# Editing a nanobody against CutA

The target is the periplasmic divalent cation tolerance protein CutA from Cytophagales.

Target sequence: MVLIYVSLQKDAQASDVAELLLKSRLANHINIIHNIECMVYENDQITRSSETILLIKTKALLYKQIEEKLLNLQLQPAPKIFSAPMTQIEADYHDYLLKDTIKV

Starting nanobody, numbered sequentially along the chain: QVQLVESGGGLVQAGGSLRLSCTASGYITEINLMAWYRQAPGKERELVAAIWESGSTNYADSVKGRFTISRDNTKNTVSLQMDSLKPEDTAVYYCNADLQPEGSPSAHPFWGQGTQVTVSS

Modelled complex:
Amino acid sequence: MVLIYVSLQKDAQASDVAELLLKSRLANHINIIHNIECMVYENDQITRSSETILLIKTKALLYKQIEEKLLNLQLQPAPKIFSAPMTQIEADYHDYLLKDTIKV
Amino acid sequence: QVQLVESGGGLVQAGGSLRLSCTASGYITEINLMAWYRQAPGKERELVAAIWESGSTNYADSVKGRFTISRDNTKNTVSLQMDSLKPEDTAVYYCNADLQPEGSPSAHPFWGQGTQVTVSS
């Protein structure tokens, strides 16, 4: 199981992207976190922006399909994507997250 | 079987217009996304425009203001109105849809065969 972190700069795209992934059965559960402050050091200054995050909880073998699907949308700016392993998951939640996802 | 059937490609002079159309045929539960991609010789396939079931659209920067995507959900048809065409728009244009066939457990992508658009100077 992995937690996939997707950062979108355009908040309006978040629901459409989440629906696409859910209807593809690539995940069963996606959290959308709106209005996250992003601070970066760039060109010798600190800049601030807003981002929207998708937290996608699914099978590790589905990461590449999700990454490819998101990159093929060619959203501007491009989404920032990574995953982290979920090392321990409560048993009922684990079964819930796997339910109705495509088999790999 | 689901098929995407494209029409409307051809040869046009720079500054001209073309309208591409694509119909998804077969038994379909829903269509989440319809899009047009293009590929010029020696280049990677690139998104031109997409339209979501919600009605939201996104466009490549190179076509904004010149191209308009629309869909008719009653006919499962996507169209691309291409105005102010440039020689740089010359490519094979591919219809793409992310849709769920009846009886399928999930949505997945389908592609058309492509239609040639050639813009002469």

All structures and binding outcomes here are computed predictions, with designs judged by a model's score for the interface and not by experiment.

## W52H

Replacing the binder's CDR2 residue Trp52 with histidine is predicted to impair binding severely. The tryptophan lies against the target's helical residues Asp16, Val17, Leu20 and Leu73, whereas the mutant cannot be placed reliably. A smaller, more polar ring probably cannot cover this largely hydrophobic patch.

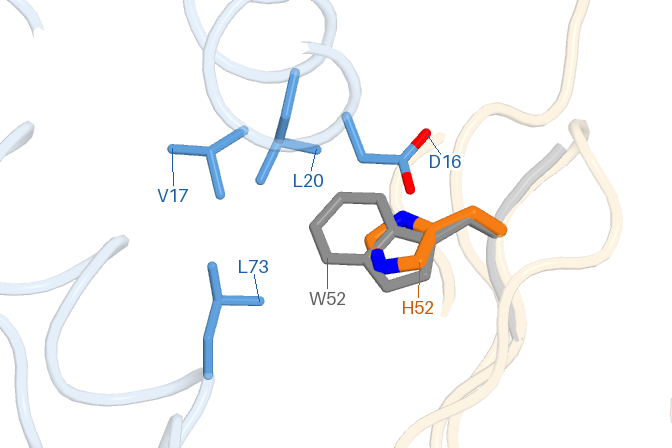
W52H overlaid on the earlier pose, with the old side chain gray, the new one orange, and target Asp16, Val17, Leu20 and Leu73 blue. These views use one predicted model apiece and draw its polar contacts as dashes; some don't hold up in repeat predictions, and the text doesn't count them.

## N58K

With N58K in CDR2, predicted binding is much weaker. Asn58 only grazes target Leu73 and Leu75, while lysine rests on Leu75 and hydrogen-bonds to the Gln74 backbone. However, binder Trp52 loses contact with target Val17 and Leu20, a cost that may outweigh the local gain.

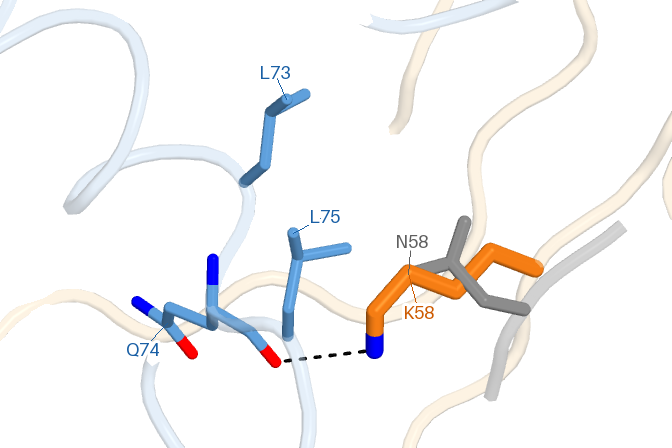
N58K beside target Leu73, Gln74 and Leu75.

## S106D

The CDR3 mutant S106D is inferior by the score. Aspartate keeps serine's contacts with target Ser24 and Arg25 and also reaches Ile102, but forms no salt bridge with the arginine. Partly burying an unpaired charge may be the penalty.

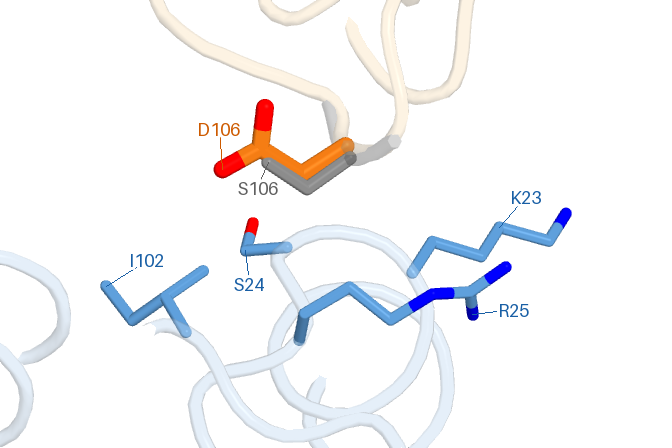
S106D with target Lys23, Ser24, Arg25 and Ile102.

## S106A

Alanine at the same position is predicted to be harmless. It touches target Ser24 and Arg25 as serine does, suggesting that the hydroxyl contributes little. The starting design remains the incumbent.

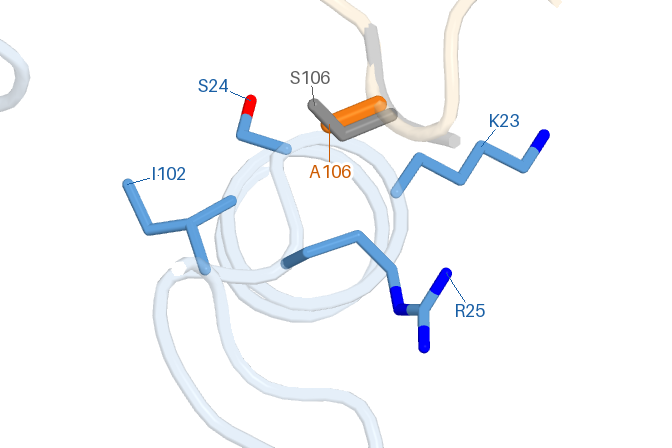
S106A with target Lys23, Ser24, Arg25 and Ile102.

## N32W and E53D

Together, N32W in CDR1 and E53D in CDR2 are predicted to destabilize the complex. Trp32 meets target Lys23 as Asn32 does, but the shorter Asp53 gives up glutamate's salt bridge to that lysine, and binder Glu30 loses its bridge too. The lost charge pairing is a plausible cause, though neither edit can be blamed alone.

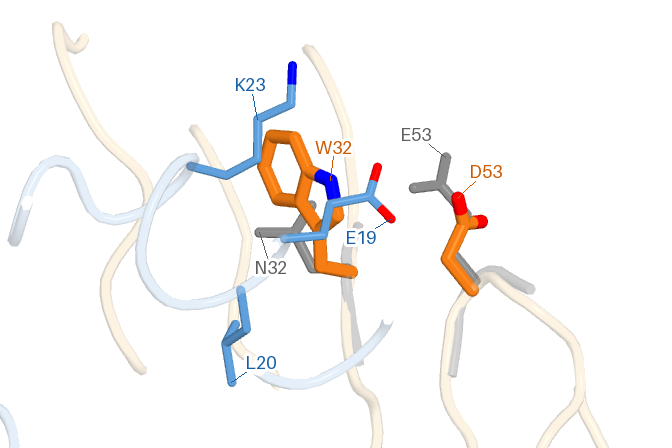
N32W and E53D near target Glu19, Leu20 and Lys23.

## D98H

D98H in CDR3 is predicted to improve binding, and this mutant becomes the incumbent. Asp98 touches target Leu20 and forms a salt bridge with Lys69. Histidine keeps the Leu20 contact, hydrogen-bonds to Lys69 and adds packing against Leu73. A polar ring seems to suit this spot, where leucines adjoin a lysine.

Elsewhere, binder Tyr37 gains a hydrogen bond to the target's Leu73 backbone, the backbone of binder Arg45 bonds to target Gln74, and binder Asn58 settles against target Leu75. These gains apparently outweigh losses at target Lys23, which parts with the packing of binder Glu30 and the salt bridge of binder Glu53.

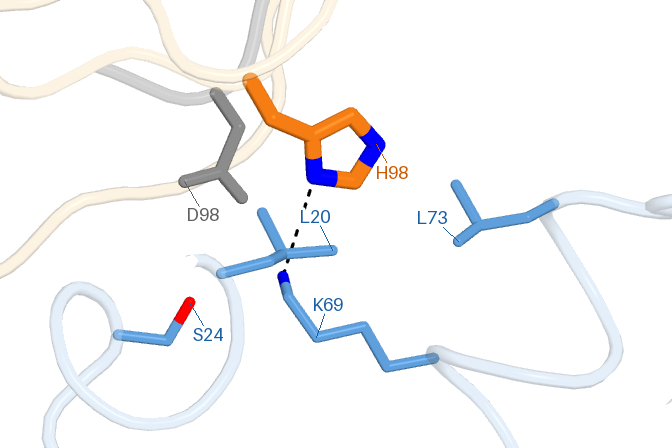
D98H among target Leu20, Ser24, Lys69 and Leu73.

## N32Y and S106Y

Adding N32Y and S106Y gives a mutant that is far inferior by the score. Tyr32 extends its position's reach from target Lys23 to Glu19, and Tyr106 stays on target Ser24 and Arg25. The binder, however, loses its Glu30 salt bridge and the newly gained Tyr37 and Arg45 hydrogen bonds. Either ring, or both, may disturb its seating.

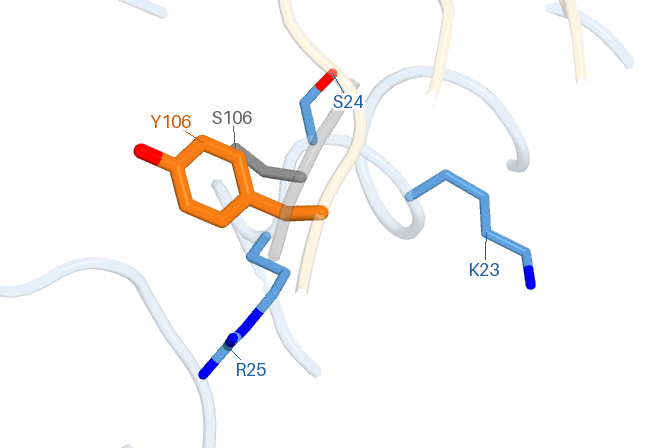
S106Y beside target Lys23, Ser24 and Arg25.

## N58L

N58L is predicted to be very harmful. In the incumbent, Asn58 contacts target Leu75 and hydrogen-bonds to the Gln76 backbone; with leucine, no dependable binding arrangement emerges. Since the side chains are similar in size, the missing polar amide is a likely cause.

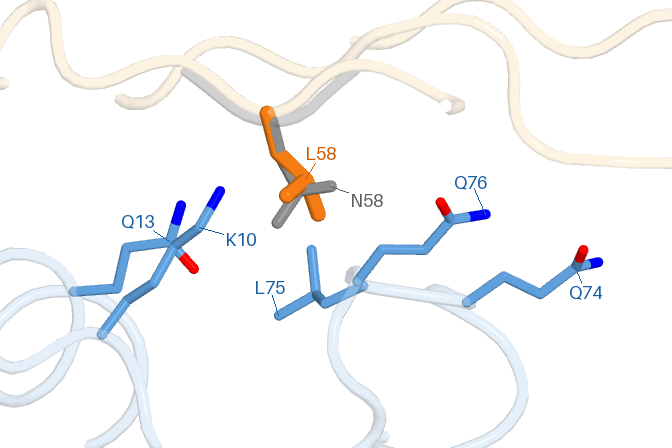
N58L overlaid on the earlier pose, near target Gln74, Leu75 and Gln76.

## S106A and A107L

Predicted binding is stronger with S106A and A107L in CDR3, and both edits join D98H in the incumbent. Ala106 retains the contacts with target Ser24 and Arg25. Leu107 preserves alanine's packing and backbone-to-backbone hydrogen bond with target Lys23 while also reaching Leu20. Because S106A alone was neutral in the starting design, the added hydrophobic surface of leucine is the likelier contributor.

Binder Glu30 and Glu53 also recover their respective packing and salt bridge with target Lys23, and binder Asn32 moves from Lys23 to Leu20. Hydrogen bonds from binder Asn58 and Asp61 to target Gln76 disappear, so they seem dispensable.

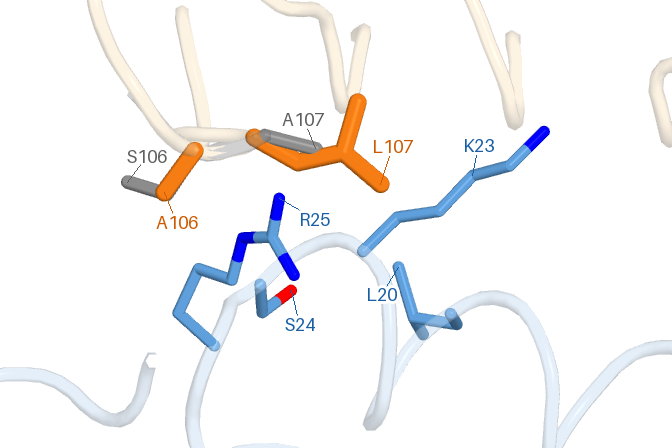
S106A and A107L with target Leu20, Lys23, Ser24 and Arg25.

## P105I

P105I in CDR3 leaves predicted binding about the same and is not carried forward. Proline and isoleucine both hydrogen-bond to target Arg25 through their backbone, which may explain why the side chain matters little.

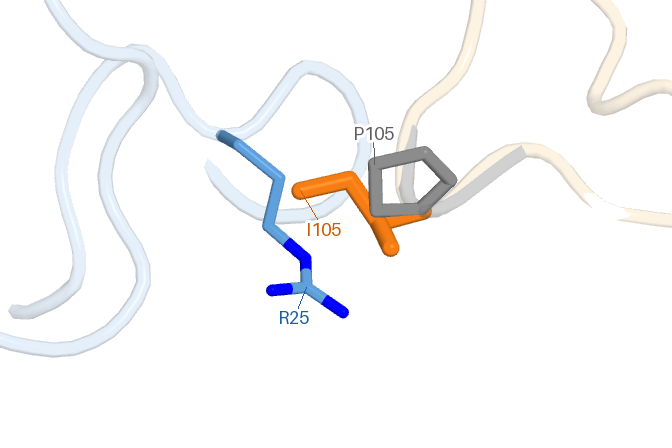
P105I next to target Arg25.

## N58Q

N58Q is level with the incumbent by the score, so Asn58 stays. Glutamine trades packing on target Leu75 for a hydrogen bond to the Leu73 backbone, while binder Tyr37 loses its own bond there. Taken with lysine and leucine, this suggests that the position prefers a neutral amide.

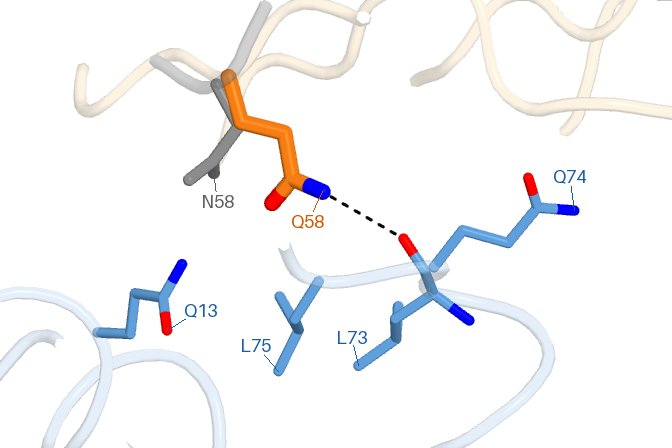
N58Q among target Gln13, Leu73, Gln74 and Leu75.

## W52Y and L107Q

The pair W52Y and L107Q is predicted to destabilize the complex greatly. In the incumbent, Trp52 covers target Asp16, Val17 and Leu20, and Leu107 lies against target Leu20 and Lys23. The mutant has no trustworthy pose. Both edits reduce the hydrophobic surface offered to Leu20, a possible explanation, but their effects cannot be separated.

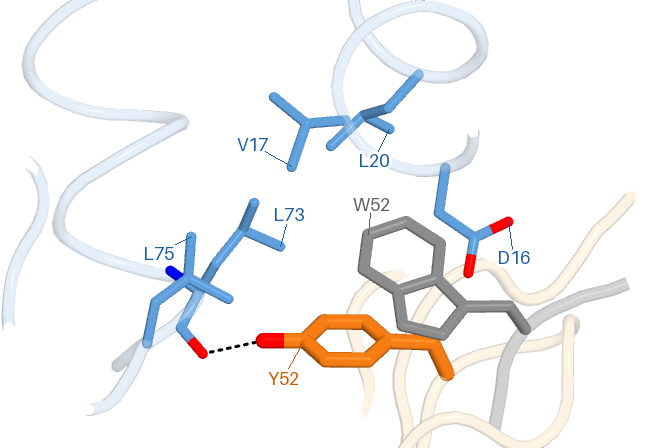
W52Y with target Asp16, Val17, Leu20, Leu73 and Leu75.

## N32Y and E53V

Combining N32Y with E53V is predicted to impair binding. Where Asn32 touches only target Leu20, tyrosine adds Glu19 and Lys23 and hydrogen-bonds to Glu19. Val53 removes a charge repulsion with Glu19 but sacrifices the Lys23 salt bridge. Binder Tyr37 and Asn58 also let go of target Leu73 and Leu75, respectively. These losses may outweigh the new contacts, though either edit could be responsible.

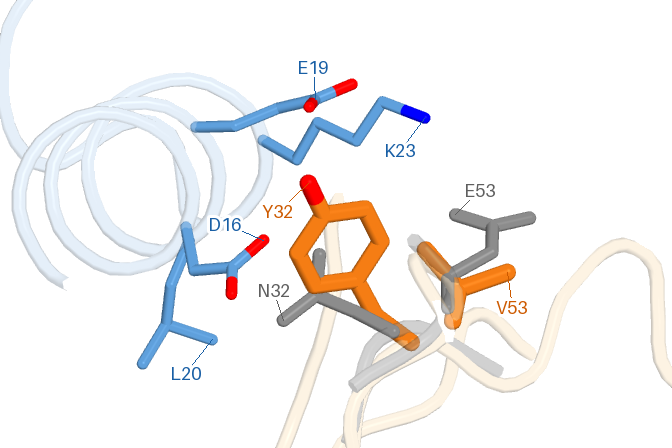
N32Y and E53V near target Asp16, Glu19, Leu20 and Lys23.

## S54N

Predicted binding is far weaker with S54N in CDR2. Ser54 hydrogen-bonds to target Asp16, and the asparagine mutant cannot be positioned with confidence. The site may have room only for a short hydrogen-bond donor.

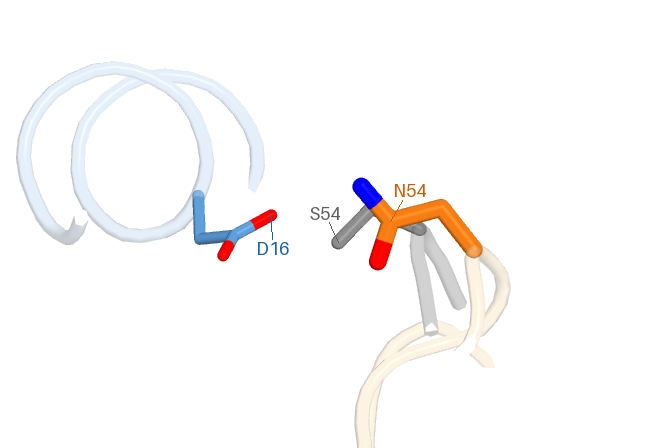
S54N overlaid on the earlier pose, beside target Asp16.

## N32F

N32F is predicted to stabilize the complex and is carried into the incumbent. Asn32 contacts only target Leu20, whereas phenylalanine spreads along the helix over Asp16, Glu19, Leu20 and Lys23, although binder Leu107 loses its Leu20 contact. The ring probably shields both the leucine and the carbon-rich parts of the charged side chains. Tryptophan and tyrosine were tried here only alongside other edits, so their results do not show that either is unsuitable alone.

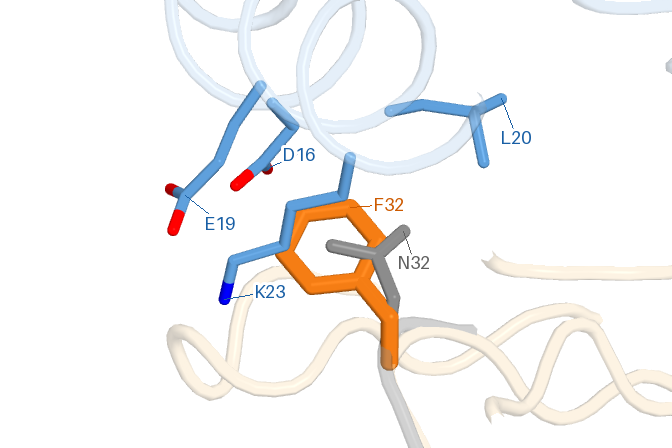
N32F with target Asp16, Glu19, Leu20 and Lys23.

## S54E and L107F

The mutant carrying S54E and L107F is far inferior by the score. The incumbent's Ser54 bonds to target Asp16 and its Leu107 holds target Lys23, but the mutant yields no reliable complex. Glutamate may repel Asp16, and phenylalanine may be too bulky; this pairing isolates neither effect.

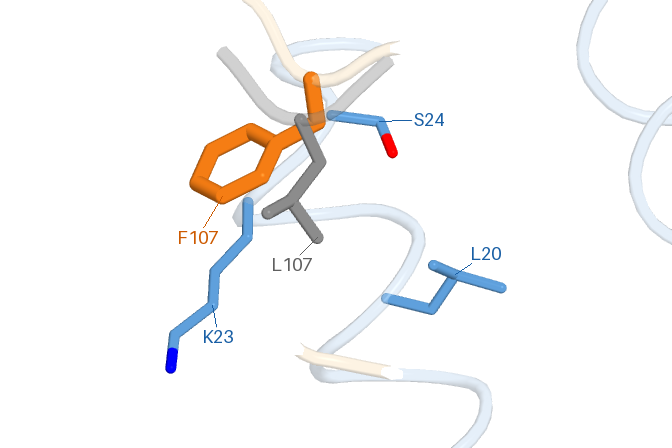
L107F overlaid on the earlier pose, near target Leu20, Lys23 and Ser24.

## L33A and S56T

L33A in CDR1 with S56T in CDR2 is predicted to be harmful. Thr56 keeps serine's hydrogen bond to target Asp16, while Ala33 loses a faint contact with target Leu73. Binder Trp52 shifts from target Leu75 to Leu73, binder Asn58 leaves Leu75, and binder Tyr37 loses its bond to the Leu73 backbone. Leu33 may support these neighbors, but threonine's extra methyl group could also disturb them.

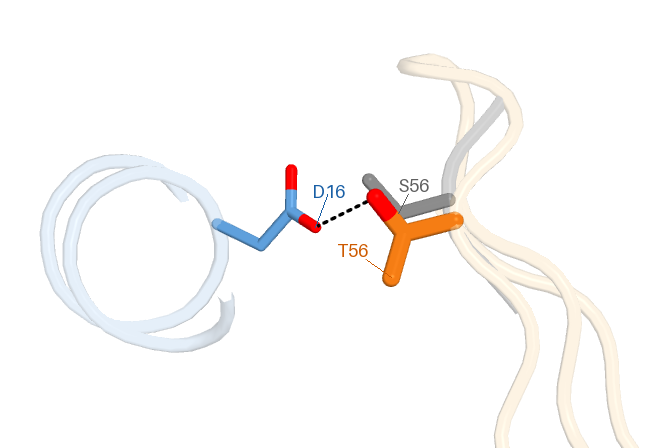
S56T beside target Asp16.

## S56N

S56N is predicted to be harmless but brings no clear gain, so Ser56 stays. Asparagine maintains the hydrogen bond to target Asp16. The same substitution fared much worse at binder position 54, suggesting that position 56 has more room.

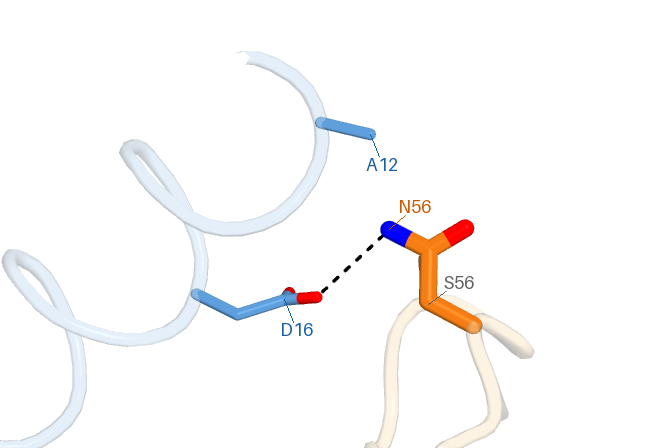
S56N with target Ala12 and Asp16.

## L107R

L107R is predicted to impair binding greatly. Leucine's packing and backbone hydrogen bond with target Lys23 vanish, and arginine finds no lasting partner. The binder shifts: its Phe32 leaves target Asp16 and Glu19 and picks up Leu73, its Tyr37 engages target Gln74, and its Glu30 stops packing against Lys23. Repulsion from the target's Lys23 and Arg25 may drive the move.

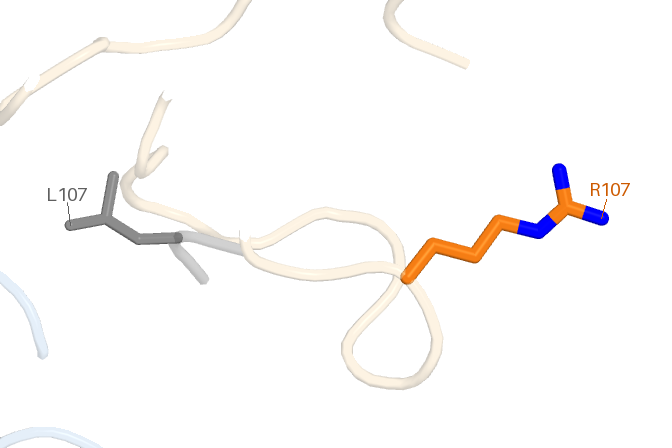
L107R, with the old binder overlaid on the new pose.

## The design with N32F, D98H, S106A and A107L

The best design overall carries these four edits, and its predicted binding is much stronger than that of the start, with a confidently modelled interface.

Final sequence: QVQLVESGGGLVQAGGSLRLSCTASGYITEIFLMAWYRQAPGKERELVAAIWESGSTNYADSVKGRFTISRDNTKNTVSLQMDSLKPEDTAVYYCNAHLQPEGSPALHPFWGQGTQVTVSS

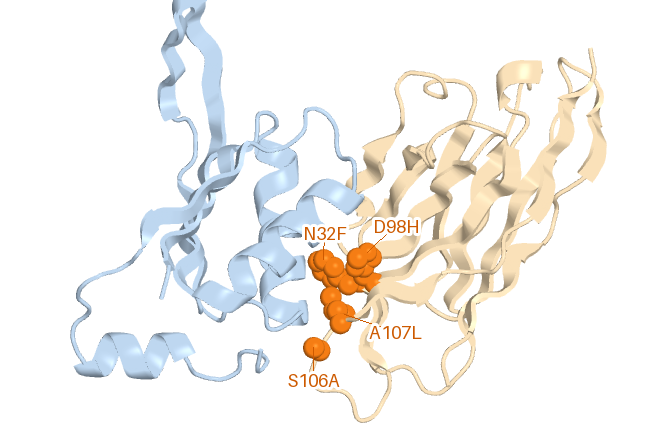
The whole final complex, with the target pale blue, the binder pale orange and the side chains that differ from the start as orange spheres.

## What this target wants from a binder

The predictions favor rings over the target's helical surface around Leu20: tryptophan at binder position 52, phenylalanine at 32, and histidine at 98, which also bonds to target Lys69. At binder position 107 they favor leucine, packed against target Lys23 with a hydrogen bond between the backbones.

Around this core, the favored binder has glutamates at 30 and 53 to pair with target Lys23, and serine at 54 with serine or asparagine at 56 to bond to target Asp16. Its framework residues Tyr37, Arg45 and Leu47, together with a neutral amide at 58, hold the target's stretch from Asn72 to Leu75. Binder position 105 accepts proline or isoleucine, and 106 does best when small and uncharged.

The predictions argue against histidine at binder position 52, asparagine at 54, lysine or leucine at 58, aspartate at 106 and arginine at 107. They also caution against judging an edit by its own new contacts, since a local gain can come with larger losses elsewhere in the interface.